# Designing a nanobody against a LysR-type helix-turn-helix domain

A phenylalanine, sitting in a loop just after two consecutive arginines, was the landmark of this site. It belonged to our target, an HTH LysR-type domain-containing protein from Pseudomonadota, and our binder was a nanobody of 121 residues. Every structure and every effect on binding described here came from computation, and none was measured.

The target sequence: MRDLNDLYYFVQVVDYGGFAPAGRALGMPKSKLSRRIALLEESLGVRLLQRSSRRFAVTDIGQEYYQRCQAMLVC

The starting nanobody: QVQLQESGGGLVQAGGSLRLSCAASGRSIKNYIMGWYRQAPGKERELVATIKIGGSTDYADSVRGRFTIARDNAKNTVYLQMNSLNPEDTAVYYCNAIQYDMYGDDRDDYWGQGTQVTVSS

Folding the sequences together gives this model.
Amino acid sequence: MRDLNDLYYFVQVVDYGGFAPAGRALGMPKSKLSRRIALLEESLGVRLLQRSSRRFAVTDIGQEYYQRCQAMLVC
Amino acid sequence: QVQLQESGGGLVQAGGSLRLSCAASGRSIKNYIMGWYRQAPGKERELVATIKIGGSTDYADSVRGRFTIARDNAKNTVYLQMNSLNPEDTAVYYCNAIQYDMYGDDRDDYWGQGTQVTVSS
Repeated sequence: MRDLNDLYYFVQVVDYGGFAPAGRALGMPKSKLSRRIALLEESLGVRLLQRSSRRFAVTDIGQEYYQRCQAMLVC
Repeated sequence: QVQLQESGGGLVQAGGSLRLSCAASGRSIKNYIMGWYRQAPGKERELVATIKIGGSTDYADSVRGRFTIARDNAKNTVYLQMNSLNPEDTAVYYCNAIQYDMYGDDRDDYWGQGTQVTVSS
């Protein structure tokens, strides 16, 4: 089932710079947040986060997608 | 592993402006939360401004509307434009970079050496 808030969760993960700090800000377990974003990536057919990296990193596609999501949310 | 060097500090009269720069080397800052902190003599270091990975900004109440933080990832540099300075802004200003783990709670904090800002009346 698709959750319409997954775009917002992605924006928050990027803004806070990781699943742990974003989970604390949202009041969500970081494992649930990671799973929601993984489902979003699967539905889009792209990787938004560089999950092979130990430290938080956003893919080039993820940076572009973030900008589009942020522009939509600001309006 | 990122190295930060502040510049642009100096002496300025009240009401004046300064622009601080924080040049980063060693790694791109594009995946870092960047910030400016300041420490006046005898006081604890305080947050002045942050700019998040995606570009969202936040400011201490004491500087909101007067200071602007900006990042230029292509130049690997963060700026602090300081307008309408008053003597209470006198402090050493430090650049800060934070990168969290992807999943865990661990993080790296990097600090510059600081640049002195002195505002005379």

Residues were numbered sequentially along each chain, without an antibody numbering scheme. That landmark was target Phe56, and the nanobody's CDR3 ran alongside it. Binder Tyr100 and Met102 made backbone hydrogen bonds to its loop, Met102 and Tyr103 rested on target Phe19, and the aspartates of CDR3 paired with target Arg24, Arg54 and Arg55. CDR1 met target Ala57 and Val58, while CDR2 reached the helix carrying target Val14 and Asp15. Each variant was built on the current lead, initially this starting design, and compared with it.

1. I33L+S56M+Y103P was predicted to bind far worse. Binder Leu33 and Met56 picked up contacts with target Tyr16 and Gln70. Proline at 103, however, gave up the tyrosine's packing on target Phe19 and its hydrogen bonds to target Lys30 and Arg51, bonding to the Ala20 backbone instead. Binder Met102 also lost its backbone bond to Phe19, suggesting that CDR3 had been unsettled.

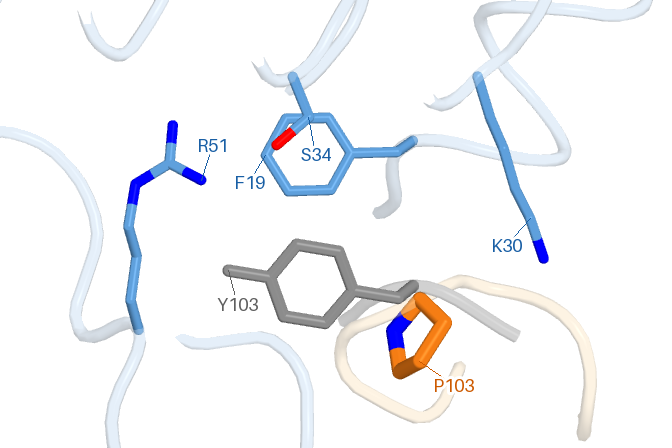
Y103P is shown with the old side chain in gray, the new one in orange, and target Phe19, Lys30, Ser34 and Arg51 in blue. These views use one predicted model apiece and draw its polar contacts as dashes; the text follows the consensus of the predictions, so the two can differ.

2. With I33N+G54A+D106L, predicted binding was sharply reduced. Binder Ile33 and Gly54 had only grazed the region around target Asp15, and binder Asp106 had just brushed target Arg55. The variant could not be placed reliably on the target, and those faint original contacts did not explain why.

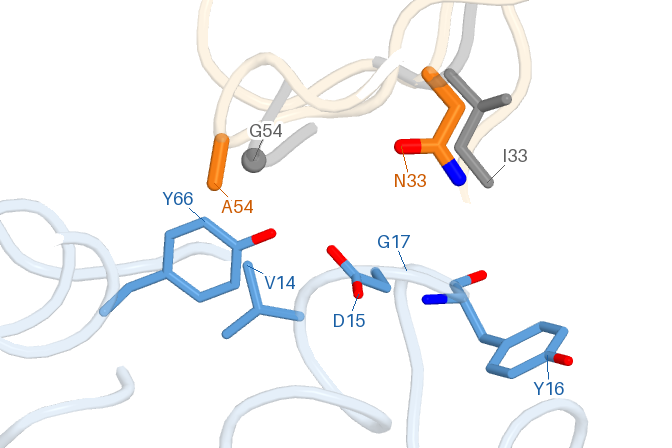
G54A and I33N are shown with target Val14, Asp15, Tyr16, Gly17 and Tyr66.

3. I33F+G54E+D106Y came out far behind in the prediction. The same positions now carried bulkier side chains, and again no trustworthy complex emerged. Glutamate at binder position 54 might have been repelled by target Asp15, though that could not account for the preceding variant.

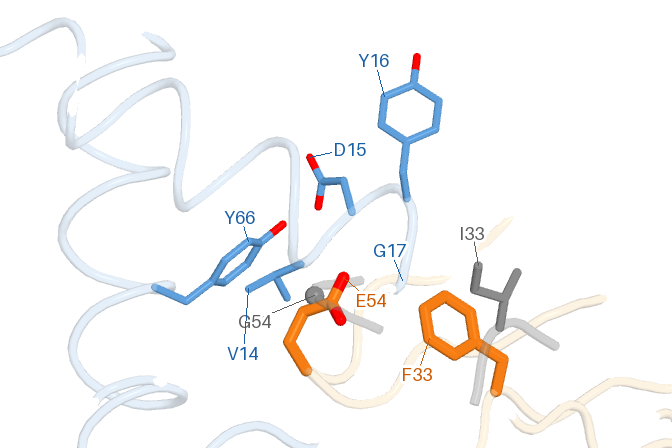
G54E and I33F appear beside target Val14, Asp15, Tyr16, Gly17 and Tyr66.

4. The modelled interaction got much weaker with Y100D+G104F+D106E. Binder Tyr100 had lain against target Gly17 and Pro21, a surface that a small, charged aspartate would probably cover poorly. Phenylalanine also replaced a flexible CDR3 glycine near target Ala20 and Lys30. With no dependable binding arrangement, the cause stayed open.

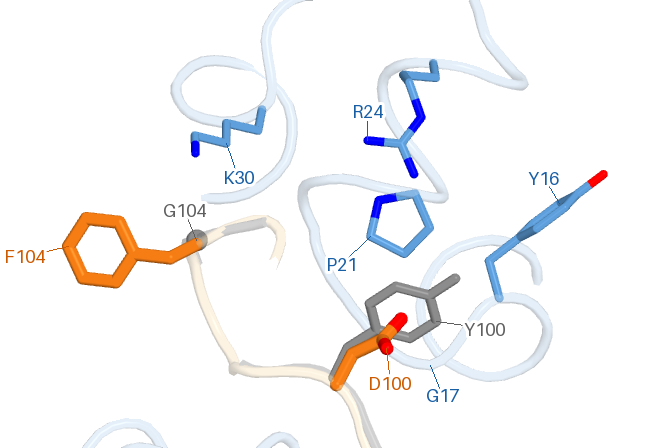
Y100D and G104F are drawn with target Tyr16, Gly17, Pro21, Arg24 and Lys30.

5. N31F+K52F+D105E was predicted to bind better and became the current lead. In CDR1, Phe31 traded the asparagine's hydrogen bond to the target Val58 backbone for packing on Val14, Val58 and Gln63. In CDR2, Phe52 lay against target Tyr16, where the lysine had touched Asp15. The longer binder Glu105 kept the salt bridge to target Arg24 and also reached target Lys30. Burying more nonpolar surface plausibly helped, but no mutation could be credited alone.

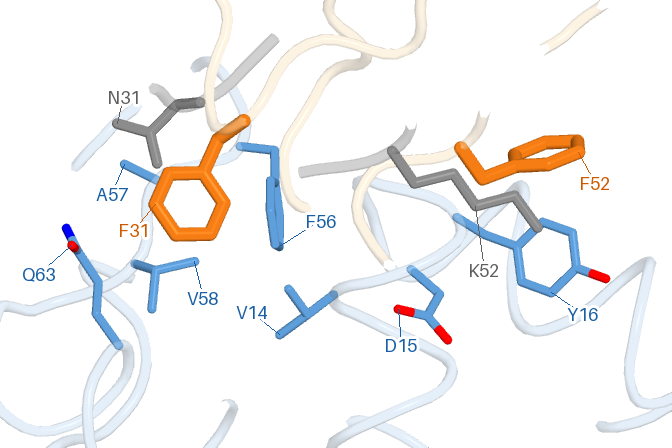
N31F and K52F are shown among target Val14, Asp15, Tyr16, Phe56, Ala57, Val58 and Gln63.

6. F52L+G54M+Q99A came out behind in the prediction. Binder Leu52 touched target Asp15 in place of Tyr16. Binder Met54 packed on target Val14 and Tyr66, but the glycine's backbone hydrogen bonds to Asp15 and Gln70 disappeared. In CDR3, Ala99 scarcely reached target Arg55, against which the glutamine had rested. The added packing apparently did not cover these losses.

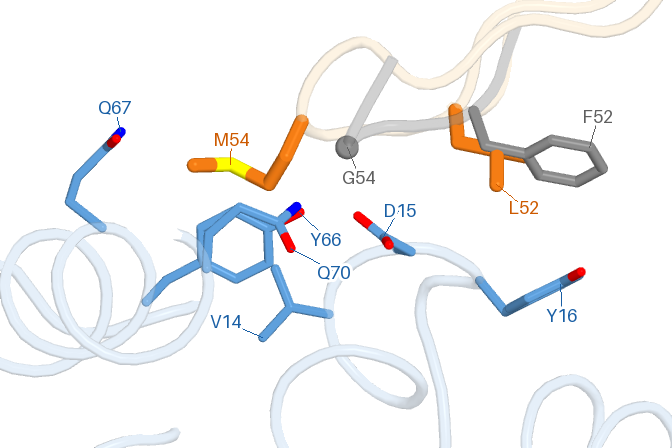
G54M and F52L are shown with target Val14, Asp15, Tyr16, Tyr66, Gln67 and Gln70.

7. For Y100I+Y103E+E105R, predicted binding was greatly reduced, and the placement of the nanobody was uncertain. The mutations removed the CDR3 rings that had covered target Pro21 and Phe19. They also put a positive charge where binder Glu105 had paired with target Arg24 and Lys30, so repulsion may have compounded the lost packing.

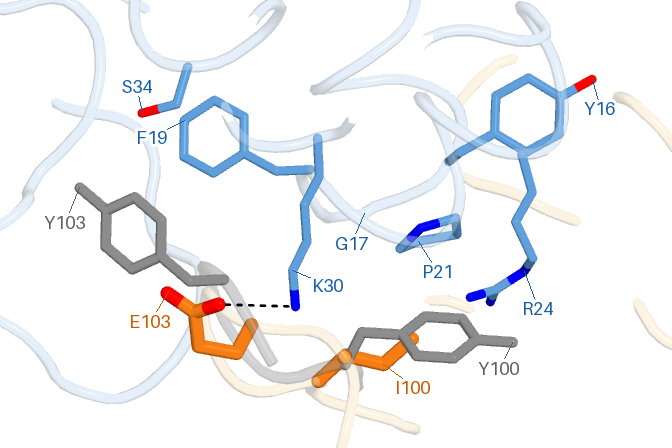
Y100I and Y103E appear with target Tyr16, Gly17, Phe19, Pro21, Arg24, Lys30 and Ser34.

8. The modelled interaction got stronger with I53V+S56R+G104S, which took over as the current lead. Binder Ser56 had made no lasting contact, whereas arginine there formed a salt bridge with target Asp15 and a hydrogen bond to Tyr16. Binder Val53 kept its packing on target Val14 and its backbone bond to Asp15, while binder Ser104 remained peripheral. The new charge pair was the likeliest explanation, although it was never tested alone.

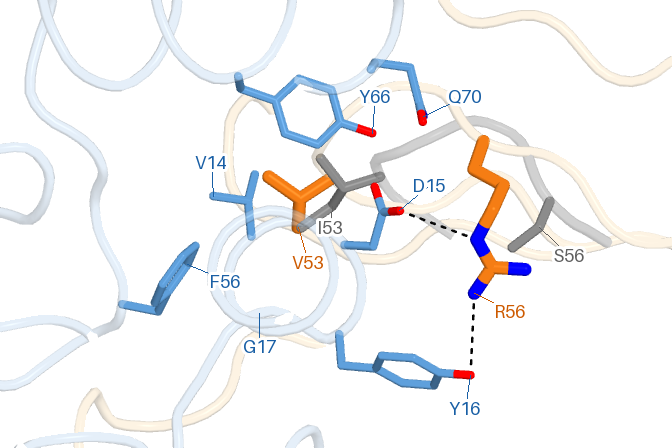
I53V and S56R are drawn beside target Val14, Asp15, Tyr16, Gly17, Phe56, Tyr66 and Gln70.

9. F31N+F52R+E105D was predicted to bind worse. Binder Asn31 recovered its hydrogen bond to the target Val58 backbone, but covered only Ala57 of a patch that had included target Phe56, Val58 and Gln63. Binder Arg52 bonded to the backbone of target Asp15 and left Tyr16, while binder Asp105 still paired with target Arg24. Hydrogen bonds seemed a poor exchange for aromatic packing here.

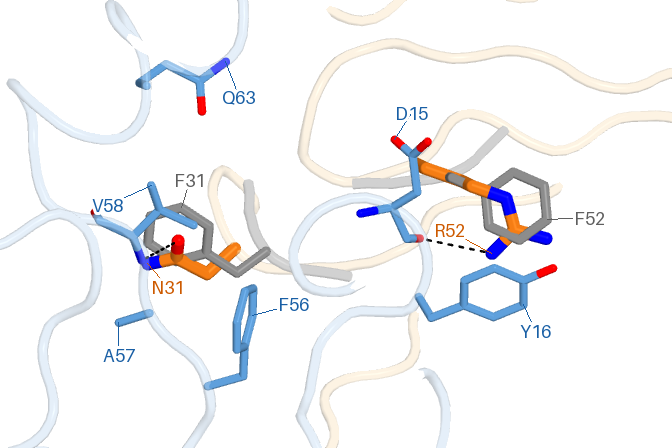
F31N and F52R are shown with target Asp15, Tyr16, Phe56, Ala57, Val58 and Gln63.

10. D101F+S104P+E105P left the modelled interaction far weaker. Binder Phe101 lay against target Arg54 and Arg55 without the aspartate's salt bridge to Arg54. Neither proline held a contact, so the pairing with target Arg24 vanished too. Binder Met102 and Tyr103 lost backbone bonds to target Phe19 and Lys30, suggesting that adjacent prolines had distorted CDR3.

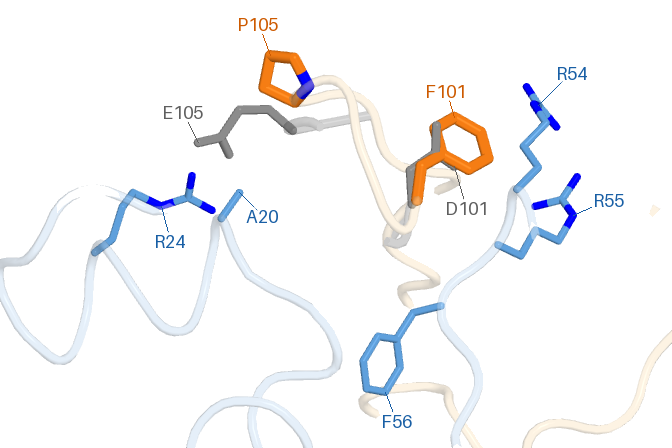
D101F and E105P appear beside target Ala20, Arg24, Arg54, Arg55 and Phe56.

11. F31Y+F52L+S104W fell far behind in the prediction. Binder Tyr31 gained a hydrogen bond to the target Val58 backbone but left Gln63, and binder Leu52 kept both of the phenylalanine's partners. Binder Trp104 pressed on target Lys30, which lost its bond to the backbone of binder Tyr103. Crowding was possible, but these modest changes did not fully explain so large a drop.

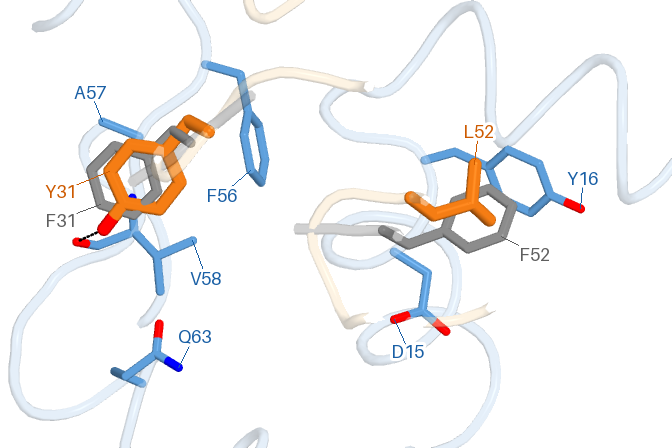
F31Y and F52L are drawn with target Asp15, Tyr16, Phe56, Ala57, Val58 and Gln63.

12. With Y100H+S104D+E105D, predicted binding was essentially unchanged, and the current lead stayed. Binder His100 preserved the packing on target Pro21 and the backbone bond to Phe56, though it lacked the tyrosine's hydrogen bond to Arg24. Binder Asp105 maintained the salt bridge to that arginine, and Asp104 hardly touched the target. Another flat ring and a shorter acid appeared to be adequate substitutes.

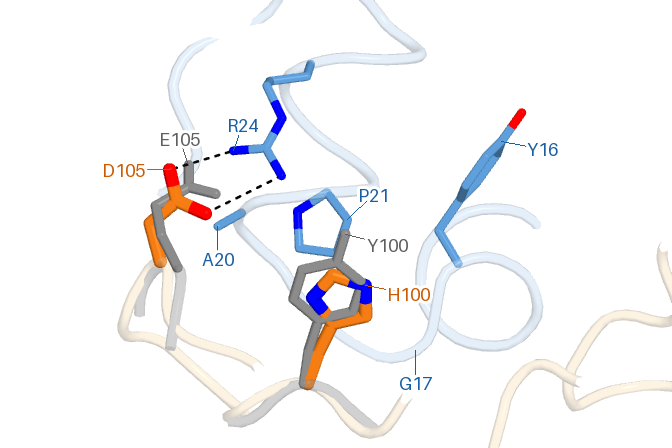
Y100H and E105D are shown with target Tyr16, Gly17, Ala20, Pro21 and Arg24.

13. F31L+M102V+Y103Q was predicted to bind much worse and yielded no credible complex. Binder Met102 had nestled among target Phe19, Leu49, Gln50 and Phe56, a space that a short, branched valine would probably underfill. The rings at binder positions 31 and 103 went at the same time, so the loss could not be assigned to methionine alone.

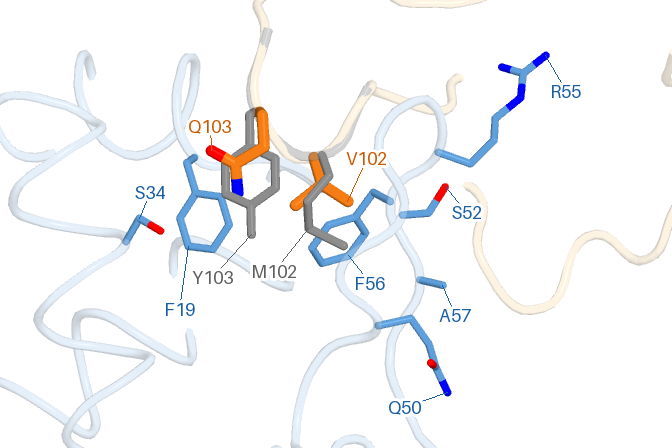
M102V and Y103Q appear among target Phe19, Ser34, Gln50, Ser52, Arg55, Phe56 and Ala57.

14. Predicted binding dropped steeply with F52K+Y100M+Y103I, and no reliable placement was found. The mutations removed the binder rings facing target Tyr16, Pro21 and Phe19. Methionine and isoleucine were still hydrophobic, which hinted that ring shape or the tyrosines' hydrogen bonds mattered as well.

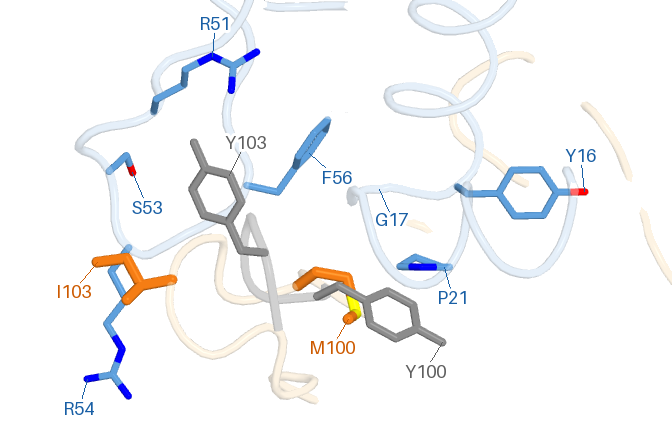
Y100M and Y103I are shown with target Tyr16, Gly17, Pro21, Arg51, Ser53, Arg54 and Phe56.

15. Y32F+D101S+D108E came out ahead in the prediction and became the current lead. Binder Ser101 surrendered the aspartate's salt bridge to target Arg54, but the longer binder Glu108 now paired with both Arg54 and Arg55, where aspartate had reached only Arg55. Position 32 of the binder made no consistent contact before or after. One well-placed acid may have been enough for both arginines.

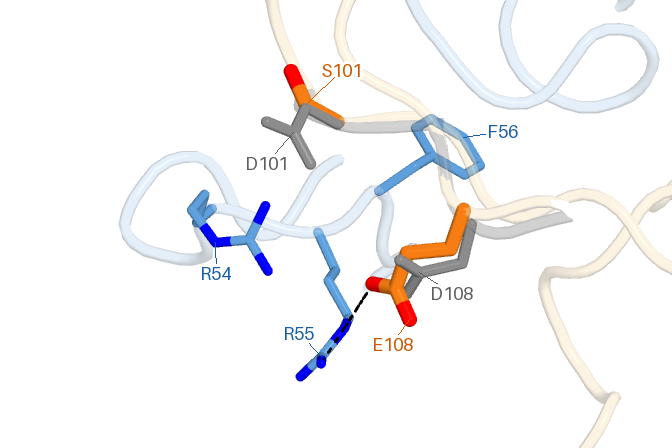
D101S and D108E are drawn beside target Arg54, Arg55 and Phe56.

16. The modelled interaction became much weaker with Q99R+Y100T+E105D. Binder Arg99 kept the glutamine's contacts but brought a positive charge close to target Arg55. Binder Thr100 bonded to the target Gly17 backbone while losing Pro21 and Arg24. Since Asp105 had been tolerated in variant 12, repulsion and the missing ring were the more probable causes.

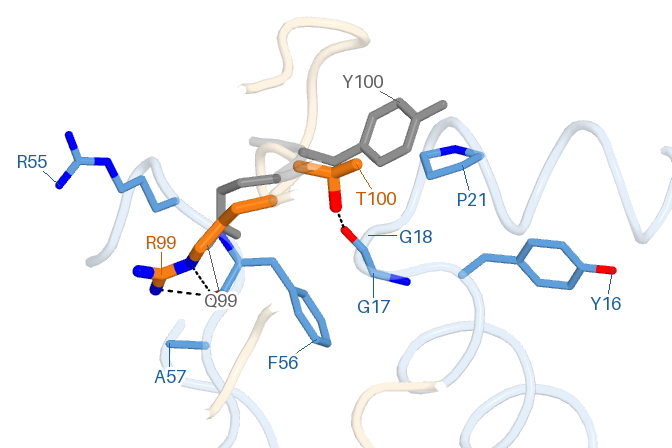
Y100T and Q99R appear with target Tyr16, Gly17, Gly18, Pro21, Arg55, Phe56 and Ala57.

17. Q99V+Y100V+E108W was predicted to bind far worse. Binder Val99 lost the glutamine's hydrogen bond to the target Phe56 backbone. Binder Val100 kept its own backbone bond there but no longer met Pro21 or Arg24. Binder Trp108 lay against target Arg54 and Arg55 without offsetting their charge, probably a poor substitute for the salt bridges.

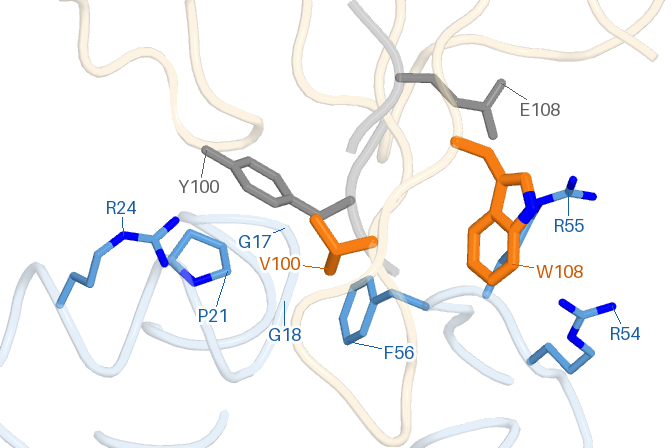
Y100V and E108W are shown with target Gly17, Gly18, Pro21, Arg24, Arg54, Arg55 and Phe56.

The best design overall was variant 15, carrying N31F+Y32F+K52F+I53V+S56R+D101S+G104S+D105E+D108E. It was predicted to bind far better than the starting nanobody, and its interface was modelled with confidence.

Its sequence: QVQLQESGGGLVQAGGSLRLSCAASGRSIKFFIMGWYRQAPGKERELVATIFVGGRTDYADSVRGRFTIARDNAKNTVYLQMNSLNPEDTAVYYCNAIQYSMYSEDREDYWGQGTQVTVSS

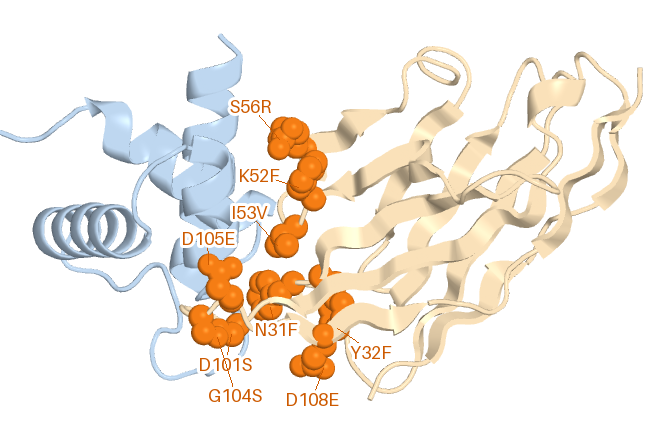
The whole final complex is shown with the target in pale blue, the binder in pale orange, and side chains that differ from the start as orange spheres.

So what did this target want? Mutations always came in groups, leaving individual preferences as inferences. The predictions favored a CDR3 whose backbone bonded to target Phe19, Arg54 and Phe56. On the binder, that went with glutamine at 99, tyrosine or histidine at 100 over target Pro21, methionine at 102 between target Phe19 and Phe56, and tyrosine at 103 against Phe19.

Around that core, the predictions favored phenylalanine at binder position 31, on the target's Phe56 to Val58 stretch, and at 52, against target Tyr16. They also favored complementary charges: binder Arg56 for target Asp15, either acid at binder 105 for target Arg24, and binder Glu108 for target Arg54 and Arg55.

The changes to avoid, judging by the variants predicted to bind worse, were removing those rings, replacing binder Gly54, adding bulk at binder 104, putting prolines into binder positions 103 to 105, and placing new positive charges opposite the target's arginines.